Engineer: The target is a glycosyltransferase family 2 protein, or possibly one domain of it: MISAVIPAYNEEETIADILERTKKFVDEIIVVDDASSDRTSLIARNLATKVIKNNKNLGQLRSLKRGFTFASGEIIVNLDADGEHNPEDIPKLIKPILENKANLVLGKRETVFIRPSERLIDYLVKLKTGIFYDSGTGFRALRRDLALRLKLEGLCVCGILVLEALKLGARITQIPITTNSSKRNRKILWSHIFQLFYVFKEMIYL

The starting nanobody, numbered sequentially along its chain, is: QVQLQESGGGLVQPGGSLRLSCAASGTSIRGNILGWYRQAPGKERELVASIFSKRFSIYAESVEGRFTISRDNVKNTLYLQMNSLKPEDTAMYYCRDYYTESWGQGTQVTVSS

Structure prediction before any mutation:
Amino acid sequence: MISAVIPAYNEEETIADILERTKKFVDEIIVVDDASSDRTSLIARNLATKVIKNNKNLGQLRSLKRGFTFASGEIIVNLDADGEHNPEDIPKLIKPILENKANLVLGKRETVFIRPSERLIDYLVKLKTGIFYDSGTGFRALRRDLALRLKLEGLCVCGILVLEALKLGARITQIPITTNSSKRNRKILWSHIFQLFYVFKEMIYL
Amino acid sequence: QVQLQESGGGLVQPGGSLRLSCAASGTSIRGNILGWYRQAPGKERELVASIFSKRFSIYAESVEGRFTISRDNVKNTLYLQMNSLKPEDTAMYYCRDYYTESWGQGTQVTVSS
Repeated sequence: MISAVIPAYNEEETIADILERTKKFVDEIIVVDDASSDRTSLIARNLATKVIKNNKNLGQLRSLKRGFTFASGEIIVNLDADGEHNPEDIPKLIKPILENKANLVLGKRETVFIRPSERLIDYLVKLKTGIFYDSGTGFRALRRDLALRLKLEGLCVCGILVLEALKLGARITQIPITTNSSKRNRKILWSHIFQLFYVFKEMIYL
Repeated sequence: QVQLQESGGGLVQPGGSLRLSCAASGTSIRGNILGWYRQAPGKERELVASIFSKRFSIYAESVEGRFTISRDNVKNTLYLQMNSLKPEDTAMYYCRDYYTESWGQGTQVTVSS
């Protein structure tokens, strides 16, 4: 069984299309609605297998961790609800797991601007691991047993998910994905500065 | 609990066809991730084809366009239709249920002139 875990916050304009397209490739869809104020939860309830609504805005990282605990599939795919990702790429992410070549497969973003602060995090991970991961990607597939062991201690997934997975002995590969332009404002985030603290901490114990 | 039994292997000439079957017992295969794997002598077991979700399928590059995986939920049986067989396809073929990590005992496919 394959589960999709989709964190969402105020995505009423895009969530229906993403869920309908994702249904074709997975057996179960779990939406974690991070206390949306729009129609996100209402729309998701009609299209998802399960909708889990946070009682307050907890952020994407904690929403993702919560979604993993509700997933029943042996393989979990997570993607964003904002329309940036193409669910049609799901089979490419799952294939290395079925081939027993990887436990975690990252959708490598090749067609979008990636913030310099994210790239700095990826470069620091490369210095430690020898491999340049797109660690901030929001589109990935992993085994459920790995997903349940991730603590995700940080402000965002960038660097931390990959480093924690490596500490757990995960075999990680990357597959190029196509991405759509997001309408979201991609500001320089203070969280990336504080995220370096968490990244450095994880690198010490690696 | 879940038992998988492969059948339909044999000796065939290059360019020939075979249809492998995997009968499952002890549970329904409906909604499970199912696959065919093969192991040639001296090599590691490799994925040949897998079916997951409703009817979505993936194939190894070496068999794409020649092999077709299918599932019959009424008969609780997984199939592999193998066309245009090559000597390189000679291997022991195994059925797998990814959920239970169960394997069948295998069925031999030999392609030789």

Analyst: All structures and outcomes here are computed predictions, untested by experiment.

Engineer: What does p.Phe52Ile do in the binder's CDR2?

Analyst: It is predicted to improve binding, so it becomes the incumbent, the design to beat. Phe52 rests against the target's Ile2, Pro91 and Ile94, while isoleucine keeps Ile2 and Ile94 and gives up Pro91. Since no contact is added, a compact, branched side chain may simply fit this hydrophobic patch more comfortably than a ring.

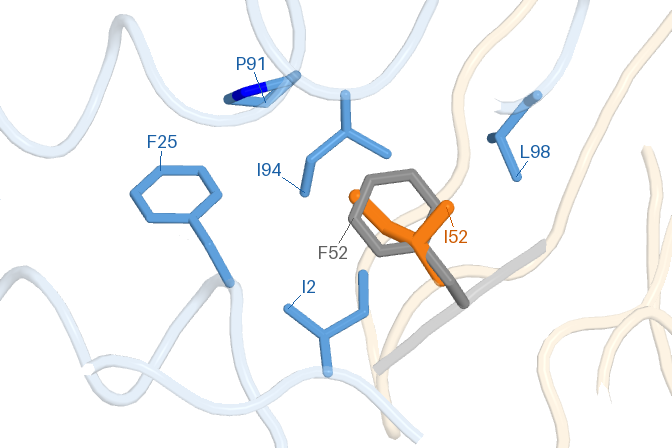
Close-up of p.Phe52Ile near the target's Ile2, Pro91 and Ile94, with the old side chain gray, the new one orange and target residues blue. Dashes in these pictures mark polar contacts in a single prediction; the text goes by what most predictions agree on, which may be fewer bonds.

Engineer: With isoleucine carried forward, what about p.Ile52Tyr?

Analyst: That variant ranks far lower. Ile52 lies against the target's Ile2 and Ile94, but with tyrosine the nanobody cannot be placed reliably. Phenylalanine was accommodated here, so the extra hydroxyl may be the problem, adding length and polarity to a greasy site. Ile52 stays.

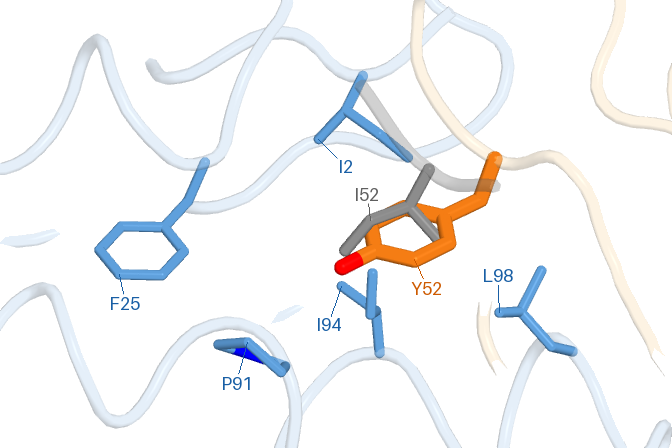
The p.Ile52Tyr swap, shown with the target's Ile2, Pro91 and Ile94.

Engineer: How does p.Ile33Trp in CDR1 fare?

Analyst: It is expected to reduce affinity sharply. Ile33 nestles among the target's Met1, Ile2 and Ile75, whereas the tryptophan variant yields no trustworthy complex. Both side chains are hydrophobic, so my inference is that the large indole lacks room.

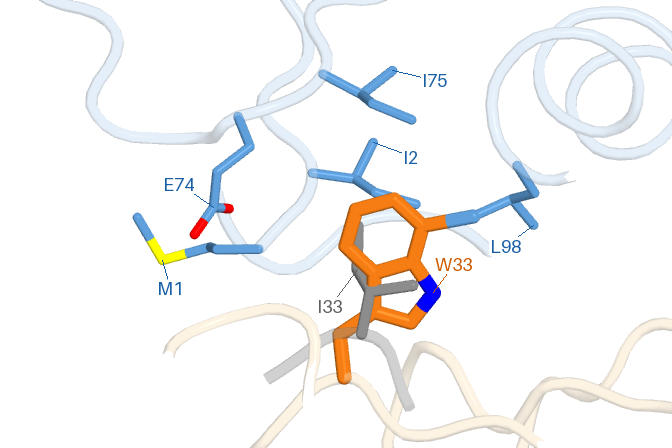
The p.Ile33Trp swap beside the target's Met1, Ile2 and Ile75.

Engineer: And p.Phe56Gly, in CDR2?

Analyst: The swap is predicted to diminish binding. Phe56 covers the target's Phe25 and Pro91, while glycine only grazes Lys24. Elsewhere, the binder's Ile33, Ile52 and Ile58 pick up the target's Leu98, Pro91 and Ile94, respectively, but that apparently does not make up for the missing ring.

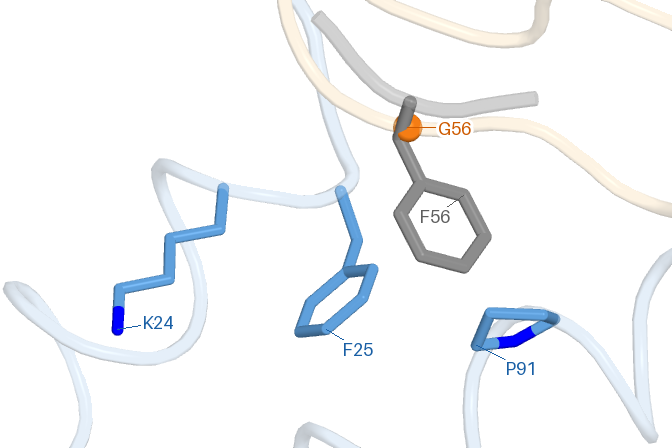
The p.Phe56Gly swap with the target's Lys24, Phe25 and Pro91.

Engineer: What happens with p.Tyr59Gln, farther along that segment?

Analyst: It ranks lower than the incumbent. Tyr59 makes a backbone hydrogen bond to the target's Lys95, and glutamine holds no lasting contact, although the binder's Tyr98 now reaches the target's Ile97. Glutamine has the same backbone atoms, so the effect is probably indirect, perhaps through how tyrosine supports the local structure.

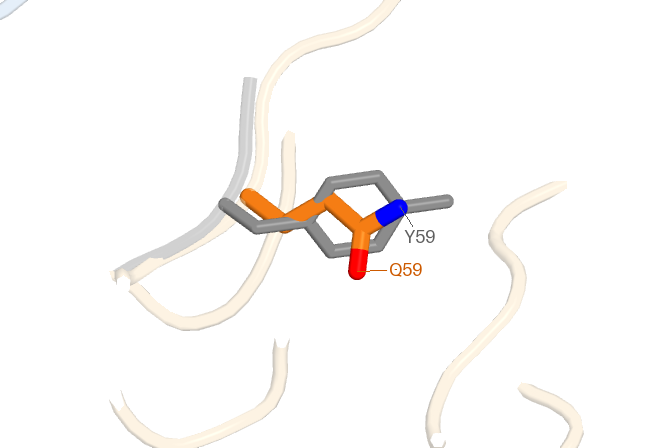
Close-up of p.Tyr59Gln, with no target residue near enough to be drawn.

Engineer: What about p.Phe56Arg?

Analyst: This is predicted to impair binding severely. Phenylalanine sits against the target's Phe25 and Pro91, and with arginine no dependable binding arrangement emerges. A positive charge plausibly suits neither that nonpolar surface nor the target's nearby Lys24. Together with the glycine result, this suggests a need for hydrophobic cover, and Phe56 stays.

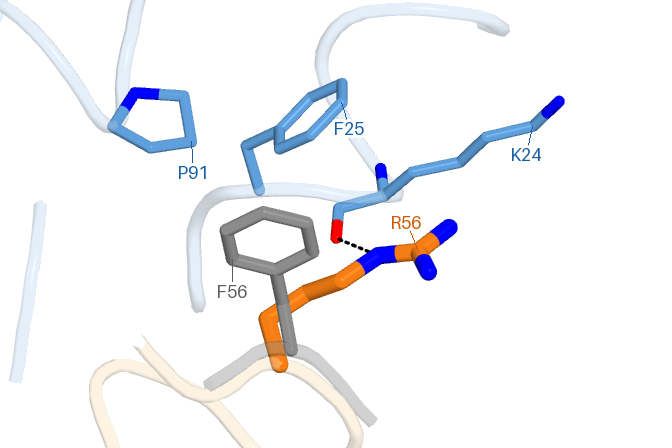
The p.Phe56Arg swap near the target's Lys24, Phe25 and Pro91.

Engineer: In CDR3, what is the effect of p.Tyr98Gly?

Analyst: Affinity is expected to be reduced. The binder's Tyr98 lies across the target's Glu74, Ile75 and Leu98 and hydrogen-bonds to Arg143. Glycine retains just a faint touch on Glu74. Tyrosine seems well matched to this mixed surface, offering a ring for the nonpolar atoms and a hydroxyl for a polar partner.

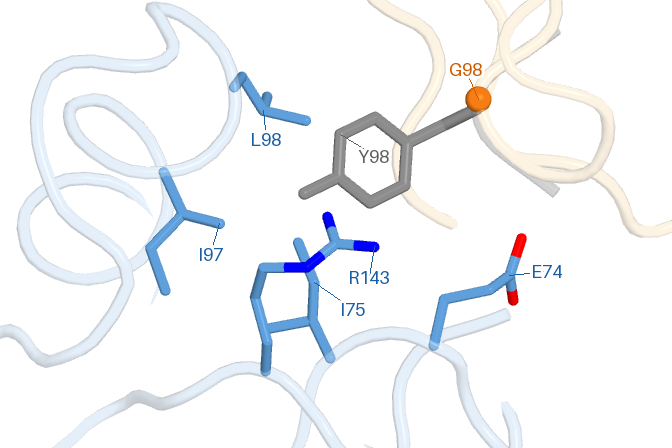
The p.Tyr98Gly swap with the target's Glu74, Ile75, Leu98 and Arg143.

Engineer: How do p.Gly31Asn and p.Asn32His do together in CDR1?

Analyst: The pair is predicted to boost binding and joins Ile52 in the incumbent. Gly31 only brushes the target's Met1 and Asp27, whereas Asn31 forms a backbone-to-backbone hydrogen bond with Met1. Position 32 stays peripheral, with asparagine skimming Met1 and histidine skimming Met1 and Glu74. A better-seated loop could explain the gain, but neither swap can be credited alone.

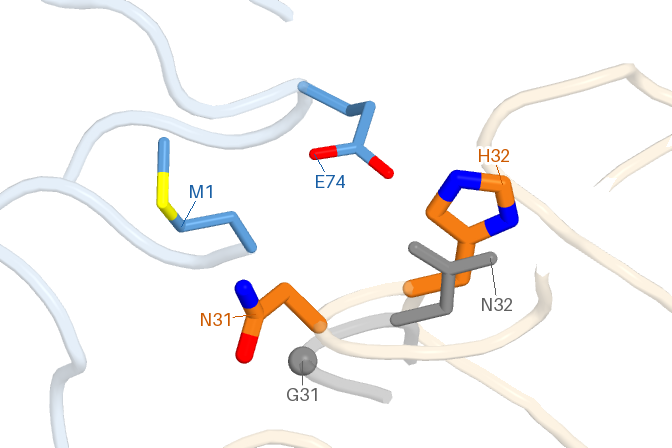
The p.Gly31Asn and p.Asn32His swaps beside the target's Met1 and Glu74.

Engineer: On that background, what about p.Ile52Leu with p.Ser53Gly?

Analyst: The variant ranks much lower. Leu52 keeps isoleucine's contact with the target's Ile2 and adds Leu98. Ser53 hydrogen-bonds to the target's Phe25 backbone and leans on Val26, while glycine is left with glancing contacts to Ile2 and Asp27. Losing that anchor may matter, as may leucine's different branching, and their shares cannot be separated.

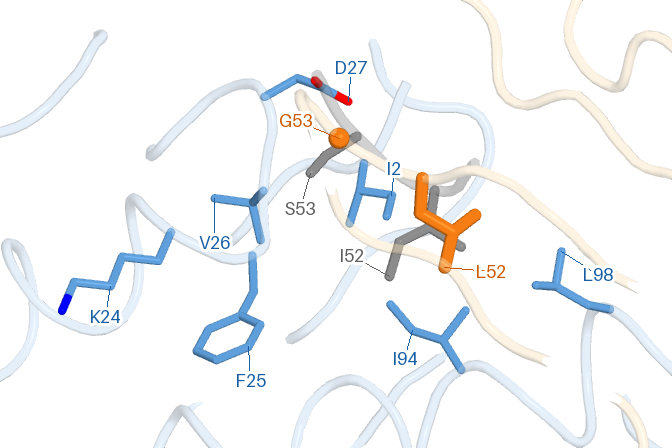
The p.Ile52Leu and p.Ser53Gly swaps with the target's Ile2, Phe25, Val26 and Leu98.

Engineer: What does p.Tyr99Asp do in CDR3?

Analyst: It is expected to enhance affinity substantially, and the incumbent takes it on. Tyr99 simply rests on the target's Glu74. Aspartate keeps that contact and adds a hydrogen bond to the Met1 backbone. In CDR2, Ile52 gains the target's Pro91, and Ser53 moves its hydrogen bond from the Phe25 backbone to that of Lys24 while settling against Phe25.

An acid beside Glu74 might seem unpromising, but the new bond may outweigh any repulsion. Met1 begins the modelled chain, so its free amino group could also attract aspartate, an advantage that might vanish in a longer protein.

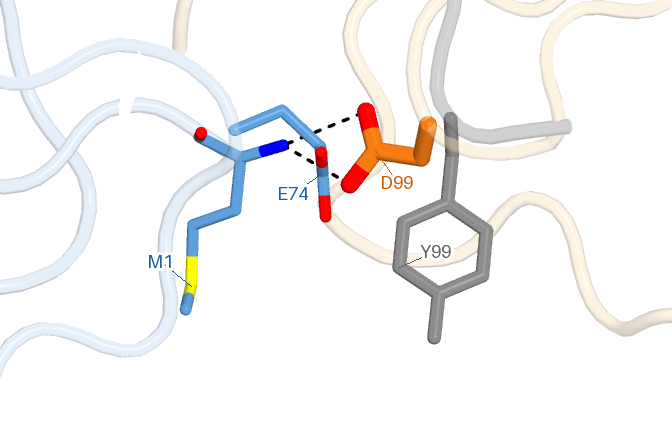
The p.Tyr99Asp swap with the target's Met1 and Glu74.

Engineer: With Asp99 in place, how does p.Asn31Ile compare?

Analyst: It ranks lower, so Asn31 remains. Both residues make the same backbone bond with the target's Met1. Elsewhere, the binder's Ile52 gains the target's Ile94, and its Lys54 loses a backbone hydrogen bond to the target's Asp27. That loss may contribute, but the contacts at position 31 do not explain the result.

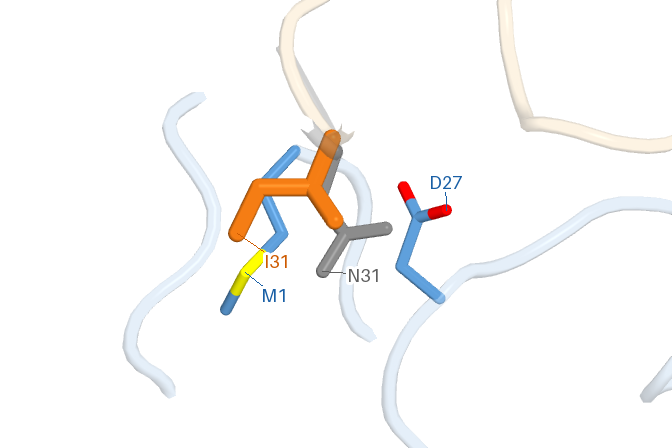
The p.Asn31Ile swap near the target's Met1 and Asp27.

Engineer: What about p.Ile33Trp combined with p.Ser53Val?

Analyst: Binding is predicted to be heavily impaired. In the incumbent, Ile33 meets the target's Met1, Ile2 and Ile75, and Ser53 bonds to the Lys24 backbone while touching Phe25 and Val26. The variant has no credible placement. Valine lacks serine's hydroxyl, but tryptophan alone was already disruptive, so this says little about valine.

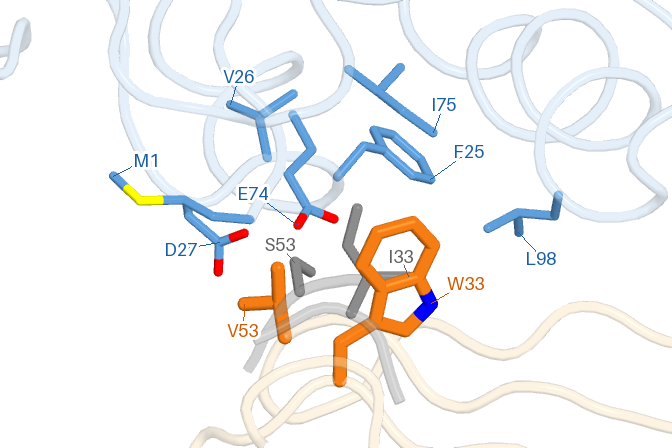
The p.Ile33Trp and p.Ser53Val swaps with the target's Met1, Phe25, Val26 and Ile75.

Engineer: And p.Ile52Val?

Analyst: It is expected to reduce affinity greatly, despite removing just one carbon. Ile52 contacts the target's Ile2 and Pro91, while valine contacts Ile2 and Ile94. The binder's Ser53 shifts its bond from the target's Lys24 backbone to that of Phe25, no longer nestling against that residue, and Arg55 comes away from the target's Lys24. Valine may underfill the site and let CDR2 slip.

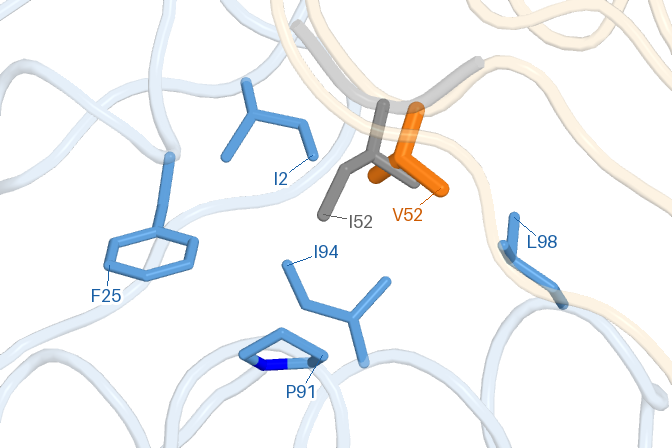
The p.Ile52Val swap among the target's Ile2, Pro91 and Ile94.

Engineer: What comes of p.Arg55Pro in CDR2 plus p.Tyr98Arg in CDR3?

Analyst: Together they rank far below the incumbent. Arg55 lies along the target's Lys24, which proline scarcely reaches. Arg98 still touches the target's Glu74 and Leu98, forms a salt bridge with Glu74 and hydrogen-bonds to Asn100. However, it gives up tyrosine's Ile75 contact and Arg143 bond, and puts a positive charge near Arg143.

CDR2 rearranges too. Ile52 leaves the target's Pro91, Ser53 trades Lys24 and Phe25 for a bond to Asp27, and Lys54 moves onto the target's Lys24 and Phe25. Either charge repulsion or a proline-constrained loop could be responsible.

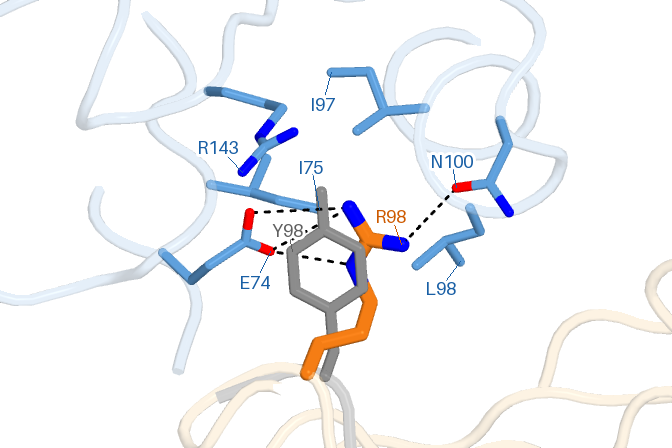
The p.Tyr98Arg swap with the target's Glu74, Asn100 and Arg143.

Engineer: How about p.Ser53Trp with p.Phe56Ile?

Analyst: They are predicted to diminish binding markedly. Trp53 lies against the target's Val26 and Asp27, without serine's Lys24 backbone bond or Phe25 contact. Ile56 only skims Lys24, Phe25 and Pro91, where phenylalanine sat firmly on the latter two. The binder's Tyr59 regains its bond to the target's Lys95, but Lys54, Arg55 and Arg96 lose the target's Asp27, Lys24 and Leu98, respectively. Extra bulk at one position and less at the other may both unseat the loop.

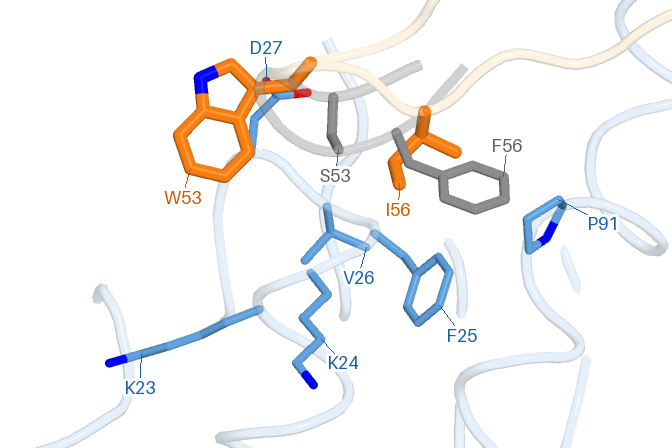
The p.Ser53Trp and p.Phe56Ile swaps near the target's Lys24, Phe25, Val26, Asp27 and Pro91.

Engineer: What is the outcome for p.Ser53His with p.Tyr98Arg?

Analyst: This variant ranks far lower. Histidine keeps none of serine's hold on the target's Lys24, Phe25 and Val26. Arg98 again pairs with Glu74 and touches Leu98, but crowds the like-charged Arg143 instead of bonding to it as tyrosine does. The binder's Tyr59 recovers its bond to the target's Lys95, while Ile52, Lys54 and Arg96 lose the target's Pro91, Asp27 and Leu98, respectively. Neither swap is isolated, though a new salt bridge is clearly not enough to rescue the pair.

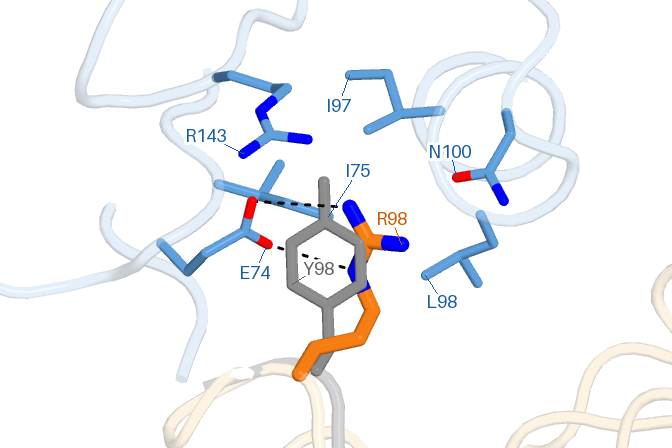
The p.Tyr98Arg swap beside the target's Glu74, Leu98 and Arg143.

Engineer: What does p.Ile33Trp do alone on the present incumbent?

Analyst: Once more, it is predicted to impair binding severely. Isoleucine's fit against the target's Met1, Ile2 and Ile75 gives way to a complex too uncertain to interpret. The swaps adopted in CDR1 and CDR3 do not appear to make room for tryptophan.

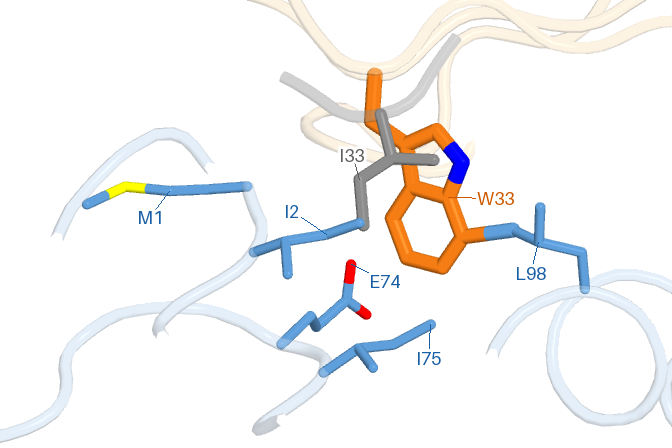
Close-up of p.Ile33Trp with the target's Met1, Ile2 and Ile75.

Engineer: Which design comes out best overall?

Analyst: The one carrying p.Gly31Asn, p.Asn32His, p.Phe52Ile and p.Tyr99Asp. It ranks far higher than the start, and its interface is predicted with confidence.

Its sequence is: QVQLQESGGGLVQPGGSLRLSCAASGTSIRNHILGWYRQAPGKERELVASIISKRFSIYAESVEGRFTISRDNVKNTLYLQMNSLKPEDTAMYYCRDYDTESWGQGTQVTVSS

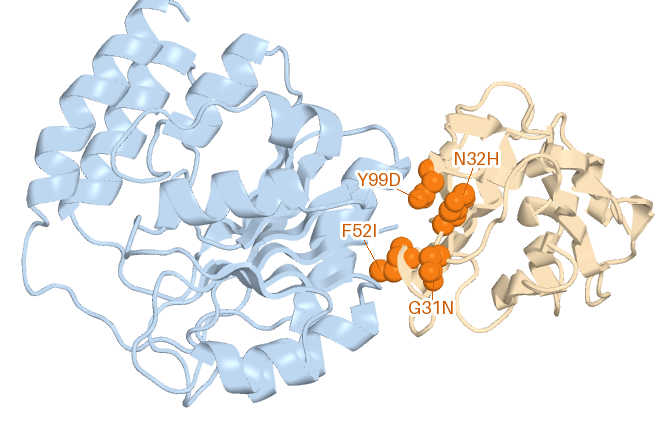
The whole final complex, with the target pale blue, the binder pale orange and side chains that differ from the start as orange spheres.

Engineer: So what does this target want from a binder?

Analyst: The predictions favor closely fitted hydrophobic side chains, with isoleucine at binder positions 33 and 52 around the target's Ile2, and phenylalanine at 56 over Phe25 and Pro91. Tyrosine at 98 suits the mixed surface of Glu74, Ile75, Leu98 and Arg143.

They also favor small polar residues that bond to the target's backbone, namely Asp99 at Met1 and probably Ser53 at Lys24, although serine was only replaced in paired swaps. Asn31, introduced with His32, adds a main-chain bond to Met1. The binder's Tyr37 and Arg96 bond to the target's Leu98 backbone, and its Glu101 pairs with the target's Arg143, but these positions were never varied.

The swaps to avoid, by these predictions, are tryptophan at 33, tyrosine or valine at 52, glycine or arginine at 56, glycine at 98, isoleucine at 31 and glutamine at 59. Arginine at 98 and bulky residues at 53 also look unfavorable, on the weaker evidence of paired swaps.